# Fitting a nanobody to an MmcQ/YjbR protein

The starting design is a nanobody that rests its CDR2 and CDR3 loops against an MmcQ/YjbR family DNA-binding protein from Erysipelothrix. All structures and binding outcomes here are computed, not measured.

Target: MKPEKIKQVCLQNKGTVYDFKEEWNAERALVGGKMYLMMGTNKEGDPIVTVKAEPSEGARYREMYPGIITEGYYMNKVHWISIRMDKEVDETLIETLINESYELIFKSLTKKMQTEIK

Starting nanobody: EVQLVESGGGLVQPGGSLRLSCAASGYTVSDLINGWYRQAPGKGREFVAAIFIGGATKYADSVKGRFTISRDNSKNTVYLQMNSLRAEDTAVYYCAAEDTMSYSKEYWGQGTQVTVSS

Numbering runs sequentially along each chain, without an antibody scheme. CDR2 lies against the target's Trp24 and Tyr74, while CDR3 reaches its Lys21, Arg28 and the stretch from Gly33 to Met35. Framework residues Tyr37 and Phe47 touch target Glu23.

Each variant mutates the reference, the best nanobody so far, and replaces it only if predicted to bind better.

## 1. Ile33→Phe/Met101→Asp

Ile33 in CDR1 touches target Trp24, and Met101 in CDR3 touches target Lys34. Would a ring and an acid suit these neighbours?

Result: The pair is predicted to impair binding. No reliable pose emerges, so contacts cannot explain why.

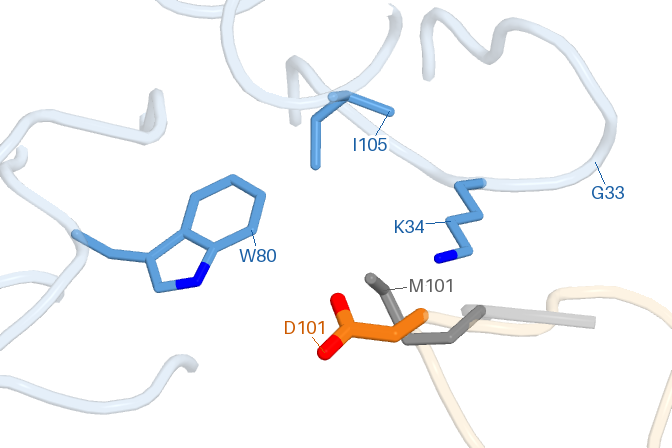
Met101→Asp, with the old side chain gray, the new one orange, and target residues including Lys34 and Trp80 blue. Here and below, any dashes link polar atoms that lie close in one sampled model; the description keeps to bonds found in a majority of the models.

## 2. Ala56→Lys/Tyr103→Glu

Ala56 in CDR2 sits against target Tyr73 and Tyr74, while Tyr103 in CDR3 shares a backbone hydrogen bond with target Gly33. What if both become charged?

Result: This is predicted to destabilize the complex. Without a dependable pose, the cause remains open.

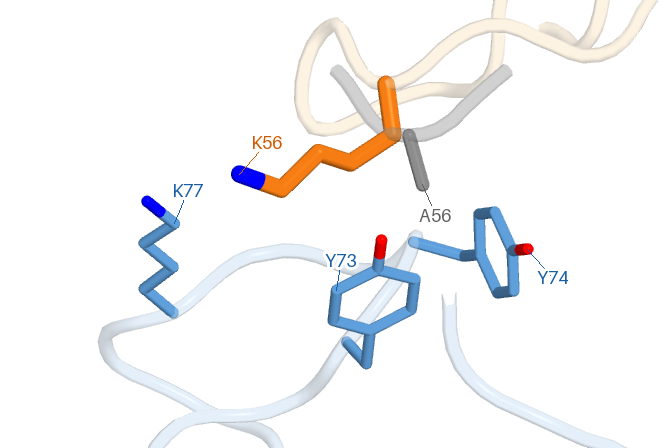
Ala56→Lys beside target Tyr73, Tyr74 and Lys77.

## 3. Thr100→Pro/Ser104→Asp

In CDR3, Thr100 pairs backbones with target Met35, and Ser104 grazes target Arg28, Leu30 and Gly33. How do proline and aspartate compare?

Result: Predicted binding is essentially unchanged, and the reference stays. Pro100 meets target Met75, while Asp104 finds no steady partner. Lost salt bridges to target Arg28 and Lys21 may offset the new packing.

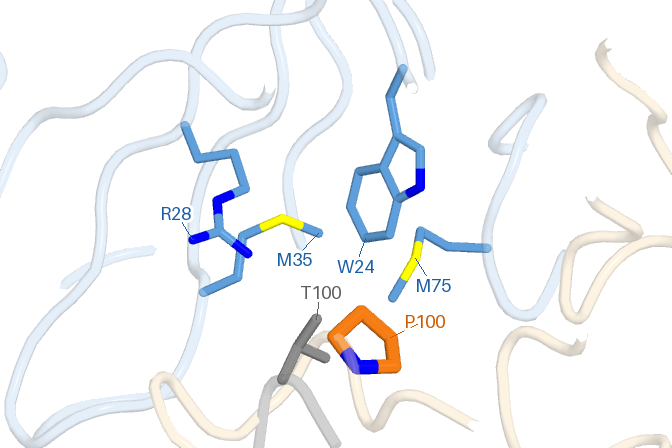
Thr100→Pro near target Trp24, Met35 and Met75.

## 4. Gly54→Asp/Met101→Glu

Gly54 in CDR2 shares a backbone hydrogen bond with target Tyr74, and Met101 leans on target Lys34. What do two acids do?

Result: They are predicted to improve binding, and both carry forward. Asp54 forms a salt bridge with target Lys77, while Glu101 forms one with target Lys52 and hydrogen-bonds to target Trp80. Matching these positive charges probably helps, though each mutation's share is unknown.

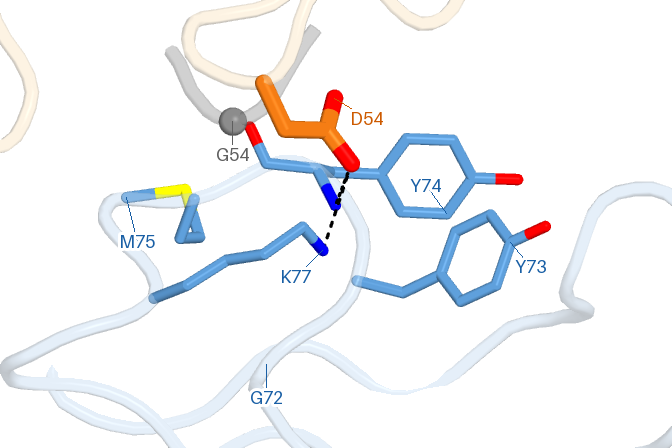
Gly54→Asp beside target Tyr74 and Lys77.

## 5. Asp54→Trp/Thr100→Ile

Asp54 engages target Tyr74 and Lys77, and Thr100 contacts target Trp24 and Met35. Can hydrophobic side chains take over?

Result: The swap is predicted to impair binding severely, and no trustworthy pose appears. Lost charge pairing or added bulk could be responsible.

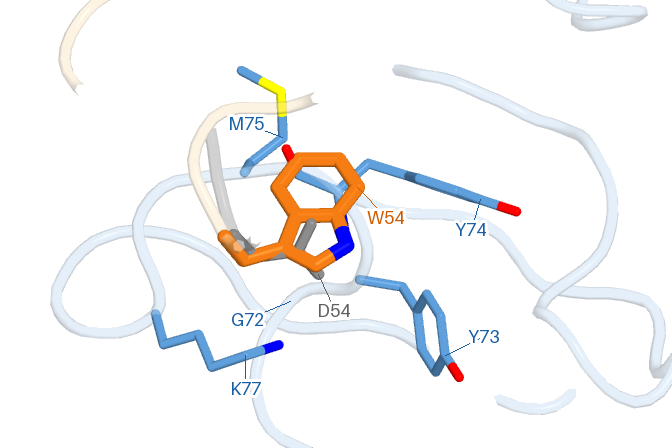
Asp54→Trp laid onto the earlier design's pose, near target Tyr74 and Lys77.

## 6. Lys58→Arg/Ser104→Asp

Lys58 in CDR2 touches target Trp24 and Tyr74, hydrogen-bonding to the former's backbone. Ser104 now pairs backbones with target Gly33. How do arginine and aspartate fare?

Result: This variant is predicted to stabilize the complex and becomes the reference. Arg58 hydrogen-bonds to the backbones of target Glu22 and Glu23, while Asp104 only brushes target Gly33. Arginine's broad head offers several hydrogen-bond donors, a plausible but unisolated source of the gain.

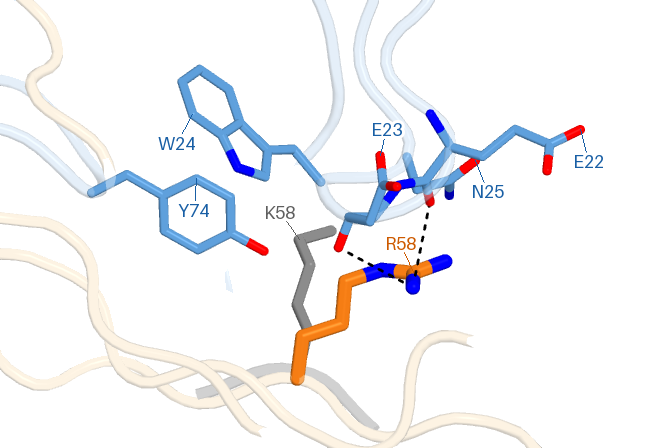
Lys58→Arg beside target Glu22, Glu23 and Trp24.

## 7. Arg58→Ile/Glu101→Arg

Arg58 holds the target backbone at Glu22 and Glu23, and Glu101 pairs with target Lys52. What if one turns hydrophobic and the other positive?

Result: A large loss of binding is predicted. Ile58 touches only target Trp24, and Arg101 has no steady contact. Isoleucine's side chain cannot hydrogen-bond, and the target lysine likely repels arginine.

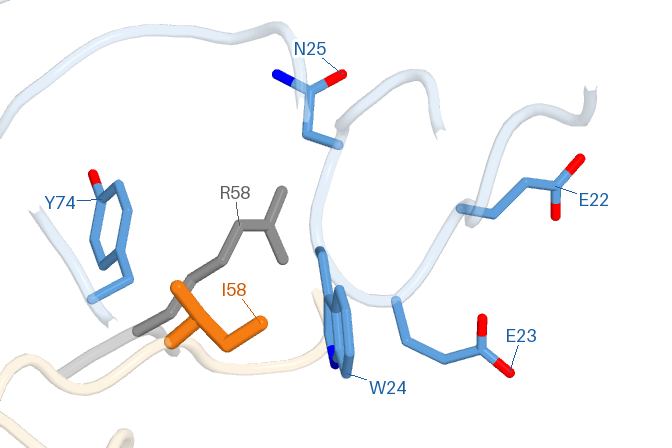
Arg58→Ile near target Glu22, Glu23 and Trp24.

## 8. Ile53→Phe/Glu98→Phe

Ile53 in CDR2 pairs backbones with target Tyr74 and touches target Met75 and Asn76. Glu98 in CDR3 forms a salt bridge with target Lys21. Does phenylalanine fit both sites?

Result: The mutations are predicted to destabilize the complex greatly. With no credible pose, crowding and the missing acid are only possible explanations.

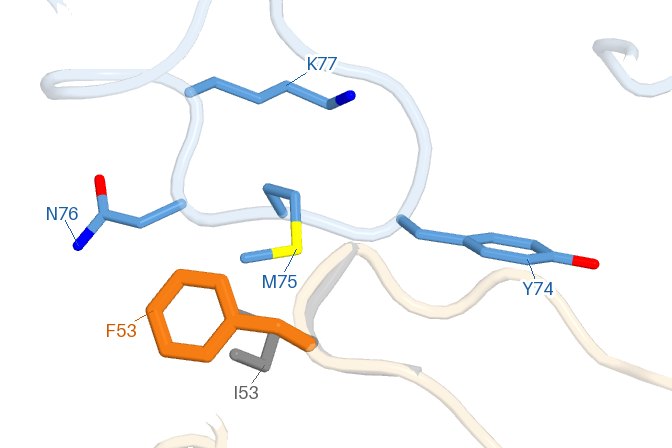
Ile53→Phe beside target Tyr74, Met75 and Asn76.

## 9. Ala56→Tyr/Tyr103→Asp

Ala56 contacts target Tyr73 and Tyr74, and Tyr103 rests on target Gly33. What follows from adding one ring and removing another?

Result: The exchange is predicted to impair binding. Tyr56 reaches target Lys43 and Tyr74, while Asp103 merely skims target Gly32 and Lys34. Binder Asp54 loses its backbone pairing with Tyr74, suggesting that CDR2 shifts.

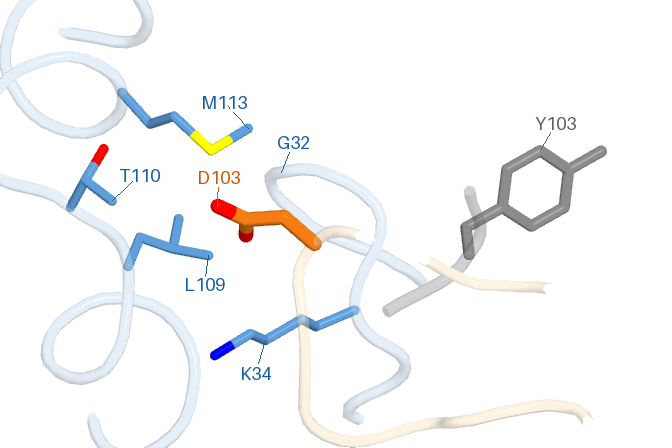
Tyr103→Asp near target Gly32 and Lys34, with the old binder laid onto the new pose.

## 10. Thr100→Pro/Ser102→Gly

Thr100 touches target Trp24, while nearby Ser102 grazes target Gly33 and Lys34. How does CDR3 respond to one rigid and one flexible residue?

Result: Binding is predicted to improve, and both mutations enter the reference. Pro100 contacts target Trp24 and Met75 and pairs backbones with target Met35, while Gly102 stays peripheral. Proline brought no net gain in variant 3, so any benefit may depend on context, perhaps glycine's flexibility.

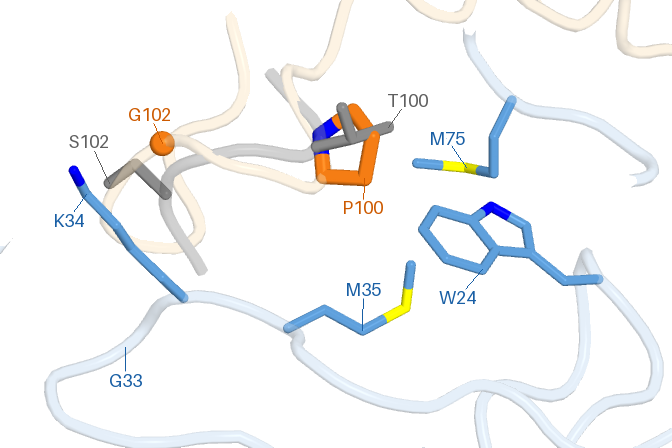
Thr100→Pro/Ser102→Gly near target Trp24, Lys34, Met35 and Met75.

## 11. Asp54→Gly/Gly102→Ser

Asp54 bonds to target Tyr74 and Lys77, and Gly102 lightly touches target Gly33 and Lys34. What happens when both revert?

Result: Reverting is predicted to impair binding sharply. Gly54 keeps only its backbone bond to target Tyr74, and Ser102 makes little contact. The missing salt bridge is a likely cause, although serine may also constrain CDR3.

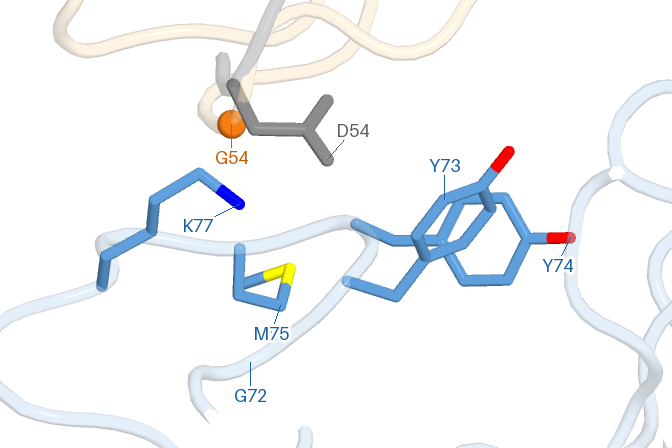
Asp54→Gly beside target Tyr74 and Lys77.

## 12. Phe52→Leu/Asp104→Phe

Phe52 in CDR2 lies against target Trp24 and Tyr74. Asp104 now has a salt bridge to target Arg28 and a backbone bond to target Gly33. Can leucine and phenylalanine substitute?

Result: The predicted complex is far less stable. Leu52 keeps both aromatic partners, but Phe104 simply rests on target Gly33. Losing the salt bridge probably matters, and leucine may cover the rings less well.

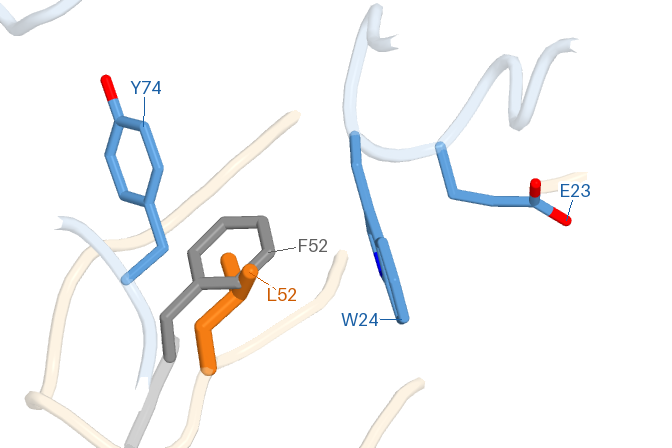
Phe52→Leu near target Trp24 and Tyr74.

## 13. Phe52→Leu/Glu101→Gln

Phe52 touches target Trp24 and Tyr74, while Glu101 bonds to target Lys52 and Trp80. What if the same leucine accompanies a neutral amide?

Result: This combination is predicted to impair binding greatly, with no reliable pose. Glutamine cannot form a salt bridge, but leucine, shared with variant 12, is also suspect.

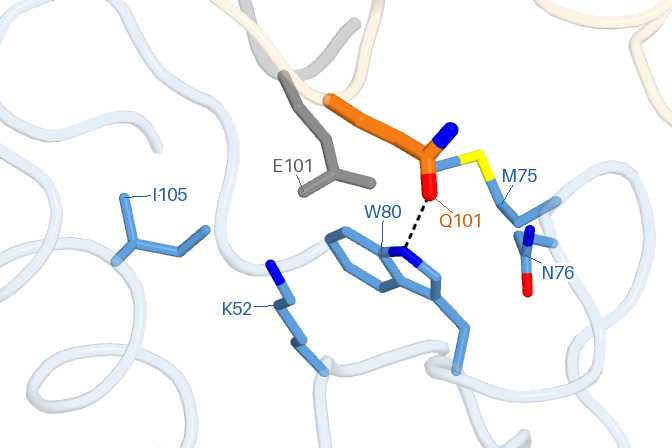
Glu101→Gln beside target Lys52 and Trp80.

## 14. Glu101→Lys/Tyr103→Phe

Glu101 engages target Lys52 and Trp80, and Tyr103 now contacts target Lys34 and Met113. What does reversing a charge and removing a hydroxyl do?

Result: It is predicted to destabilize the complex strongly. Lys101 contacts target Lys34 and Met35 instead, and Phe103 only brushes target Gly33. As in variant 7, a positive residue seems ill-suited to facing target Lys52.

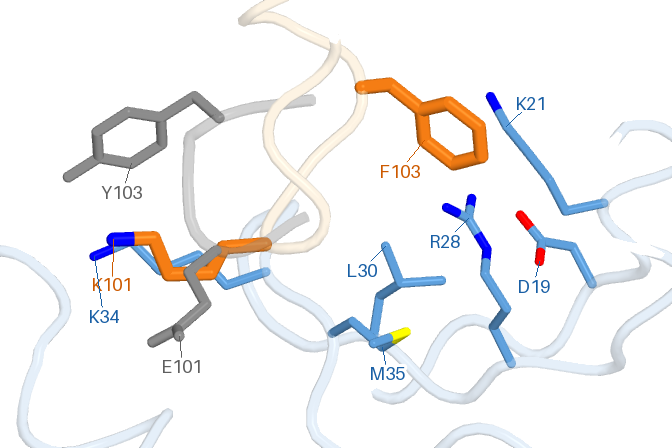
Glu101→Lys/Tyr103→Phe near target Lys34 and Met35, with the old binder laid onto the new pose.

## 15. Asp54→Arg/Asp104→Ser

These aspartates pair with target Lys77 and Arg28, respectively. Would other polar residues serve?

Result: Predicted binding falls steeply. Arg54 gains a salt bridge to target Glu71 and lies along the adjoining loop, while Ser104 hydrogen-bonds to target Gly33. The new contacts apparently cannot replace the original charge pairs.

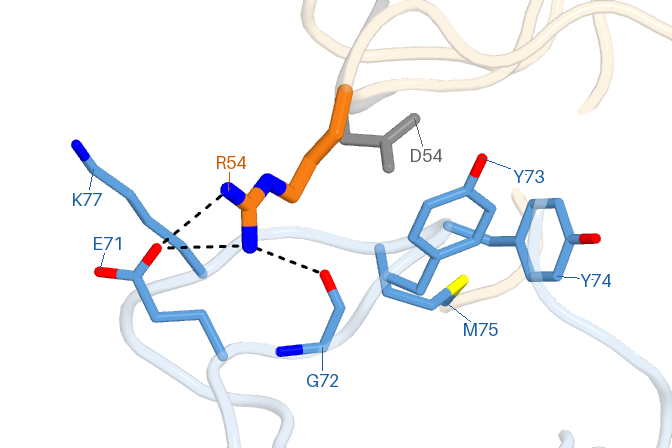
Asp54→Arg near target Glu71, Tyr74 and Lys77.

## 16. Leu32→Phe/Glu106→Leu

Leu32 in CDR1 has no steady target contact, while Glu106 in CDR3 forms a salt bridge with target Lys21. How do hydrophobic replacements behave?

Result: They are predicted to stabilize the complex, giving a new reference. Neither steadily touches the target, and binder Asp54 and Pro100 lose backbone pairings. The contacts do not explain this gain.

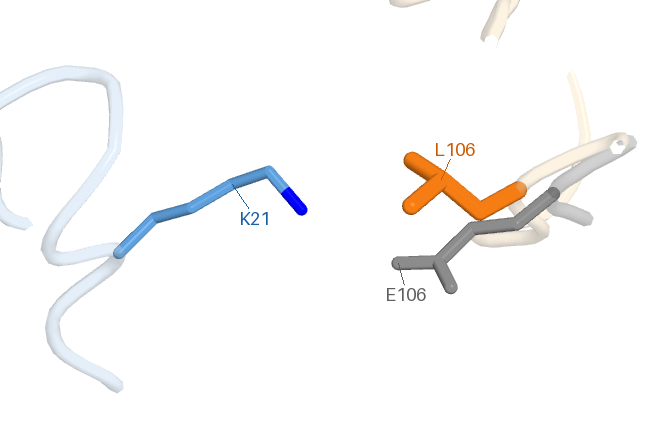
Glu106→Leu beside target Lys21.

## 17. Ile53→Trp/Arg58→Pro

Ile53 contacts target Tyr74 and Met75, and Arg58 spans target Glu22 through Asn25. Can CDR2 accommodate tryptophan and proline?

Result: Together they are predicted to impair binding severely, leaving no dependable pose. Proline lacks arginine's hydrogen-bond donors, and tryptophan may be too bulky.

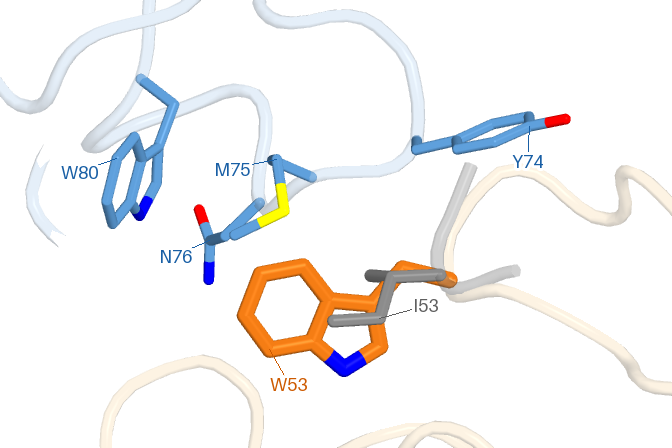
Ile53→Trp near target Tyr74, Met75 and Trp80.

## 18. Phe52→Trp/Glu98→Gln

Phe52 meets target Trp24 and Tyr74, while Glu98 bonds to target Lys21 and Trp24. What about a larger ring and an amide?

Result: The pair is predicted to destabilize the complex greatly. Trp52 retains both aromatic partners, but Gln98 hardly reaches the target, and binder Arg58 and Pro100 lose their packing against target Trp24. Lost charge and extra bulk may both contribute.

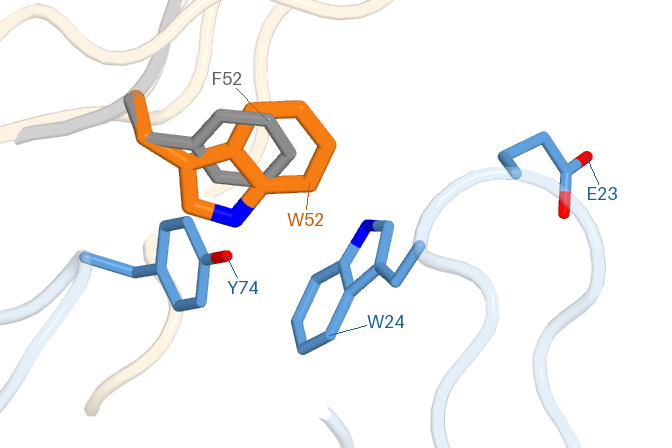
Phe52→Trp beside target Trp24 and Tyr74.

## What this target wants

Variant 16 is the best design overall, predicted to bind far better than the start. It carries Leu32→Phe/Gly54→Asp/Lys58→Arg/Thr100→Pro/Met101→Glu/Ser102→Gly/Ser104→Asp/Glu106→Leu.

Final nanobody: EVQLVESGGGLVQPGGSLRLSCAASGYTVSDFINGWYRQAPGKGREFVAAIFIDGATRYADSVKGRFTISRDNSKNTVYLQMNSLRAEDTAVYYCAAEDPEGYDKLYWGQGTQVTVSS

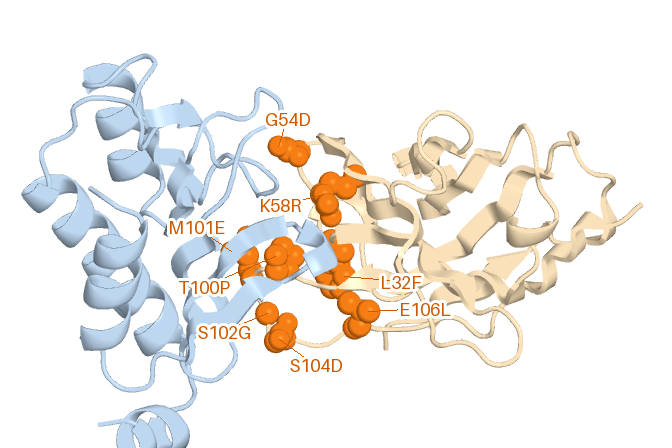
The final complex, with the target pale blue, the binder pale orange and mutated side chains as orange spheres.

Because mutations come in pairs, preferences at single positions are inferences. The predictions favor binder acids facing the target's positive residues: Glu98 at Lys21, Glu101 at Lys52 and Asp104 at Arg28. They also favor Asp54, which hydrogen-bonds to target Tyr74 and, in earlier references, pairs with target Lys77. The salt bridge from binder Glu106 appears dispensable.

Around target Trp24, Tyr74 and Met75, they favor closely fitting nonpolar side chains on the binder: Phe52, Ile53, Ala56 and Pro100, the last accompanied by Gly102. Binder Arg58 supplies hydrogen bonds to the target backbone at Glu22 and Glu23.

The predictions argue against positive residues at binder positions 54 and 101, removing the favored acids, replacing Arg58 with a nonpolar residue, resizing Phe52, and adding bulk at 53, 54 or 56.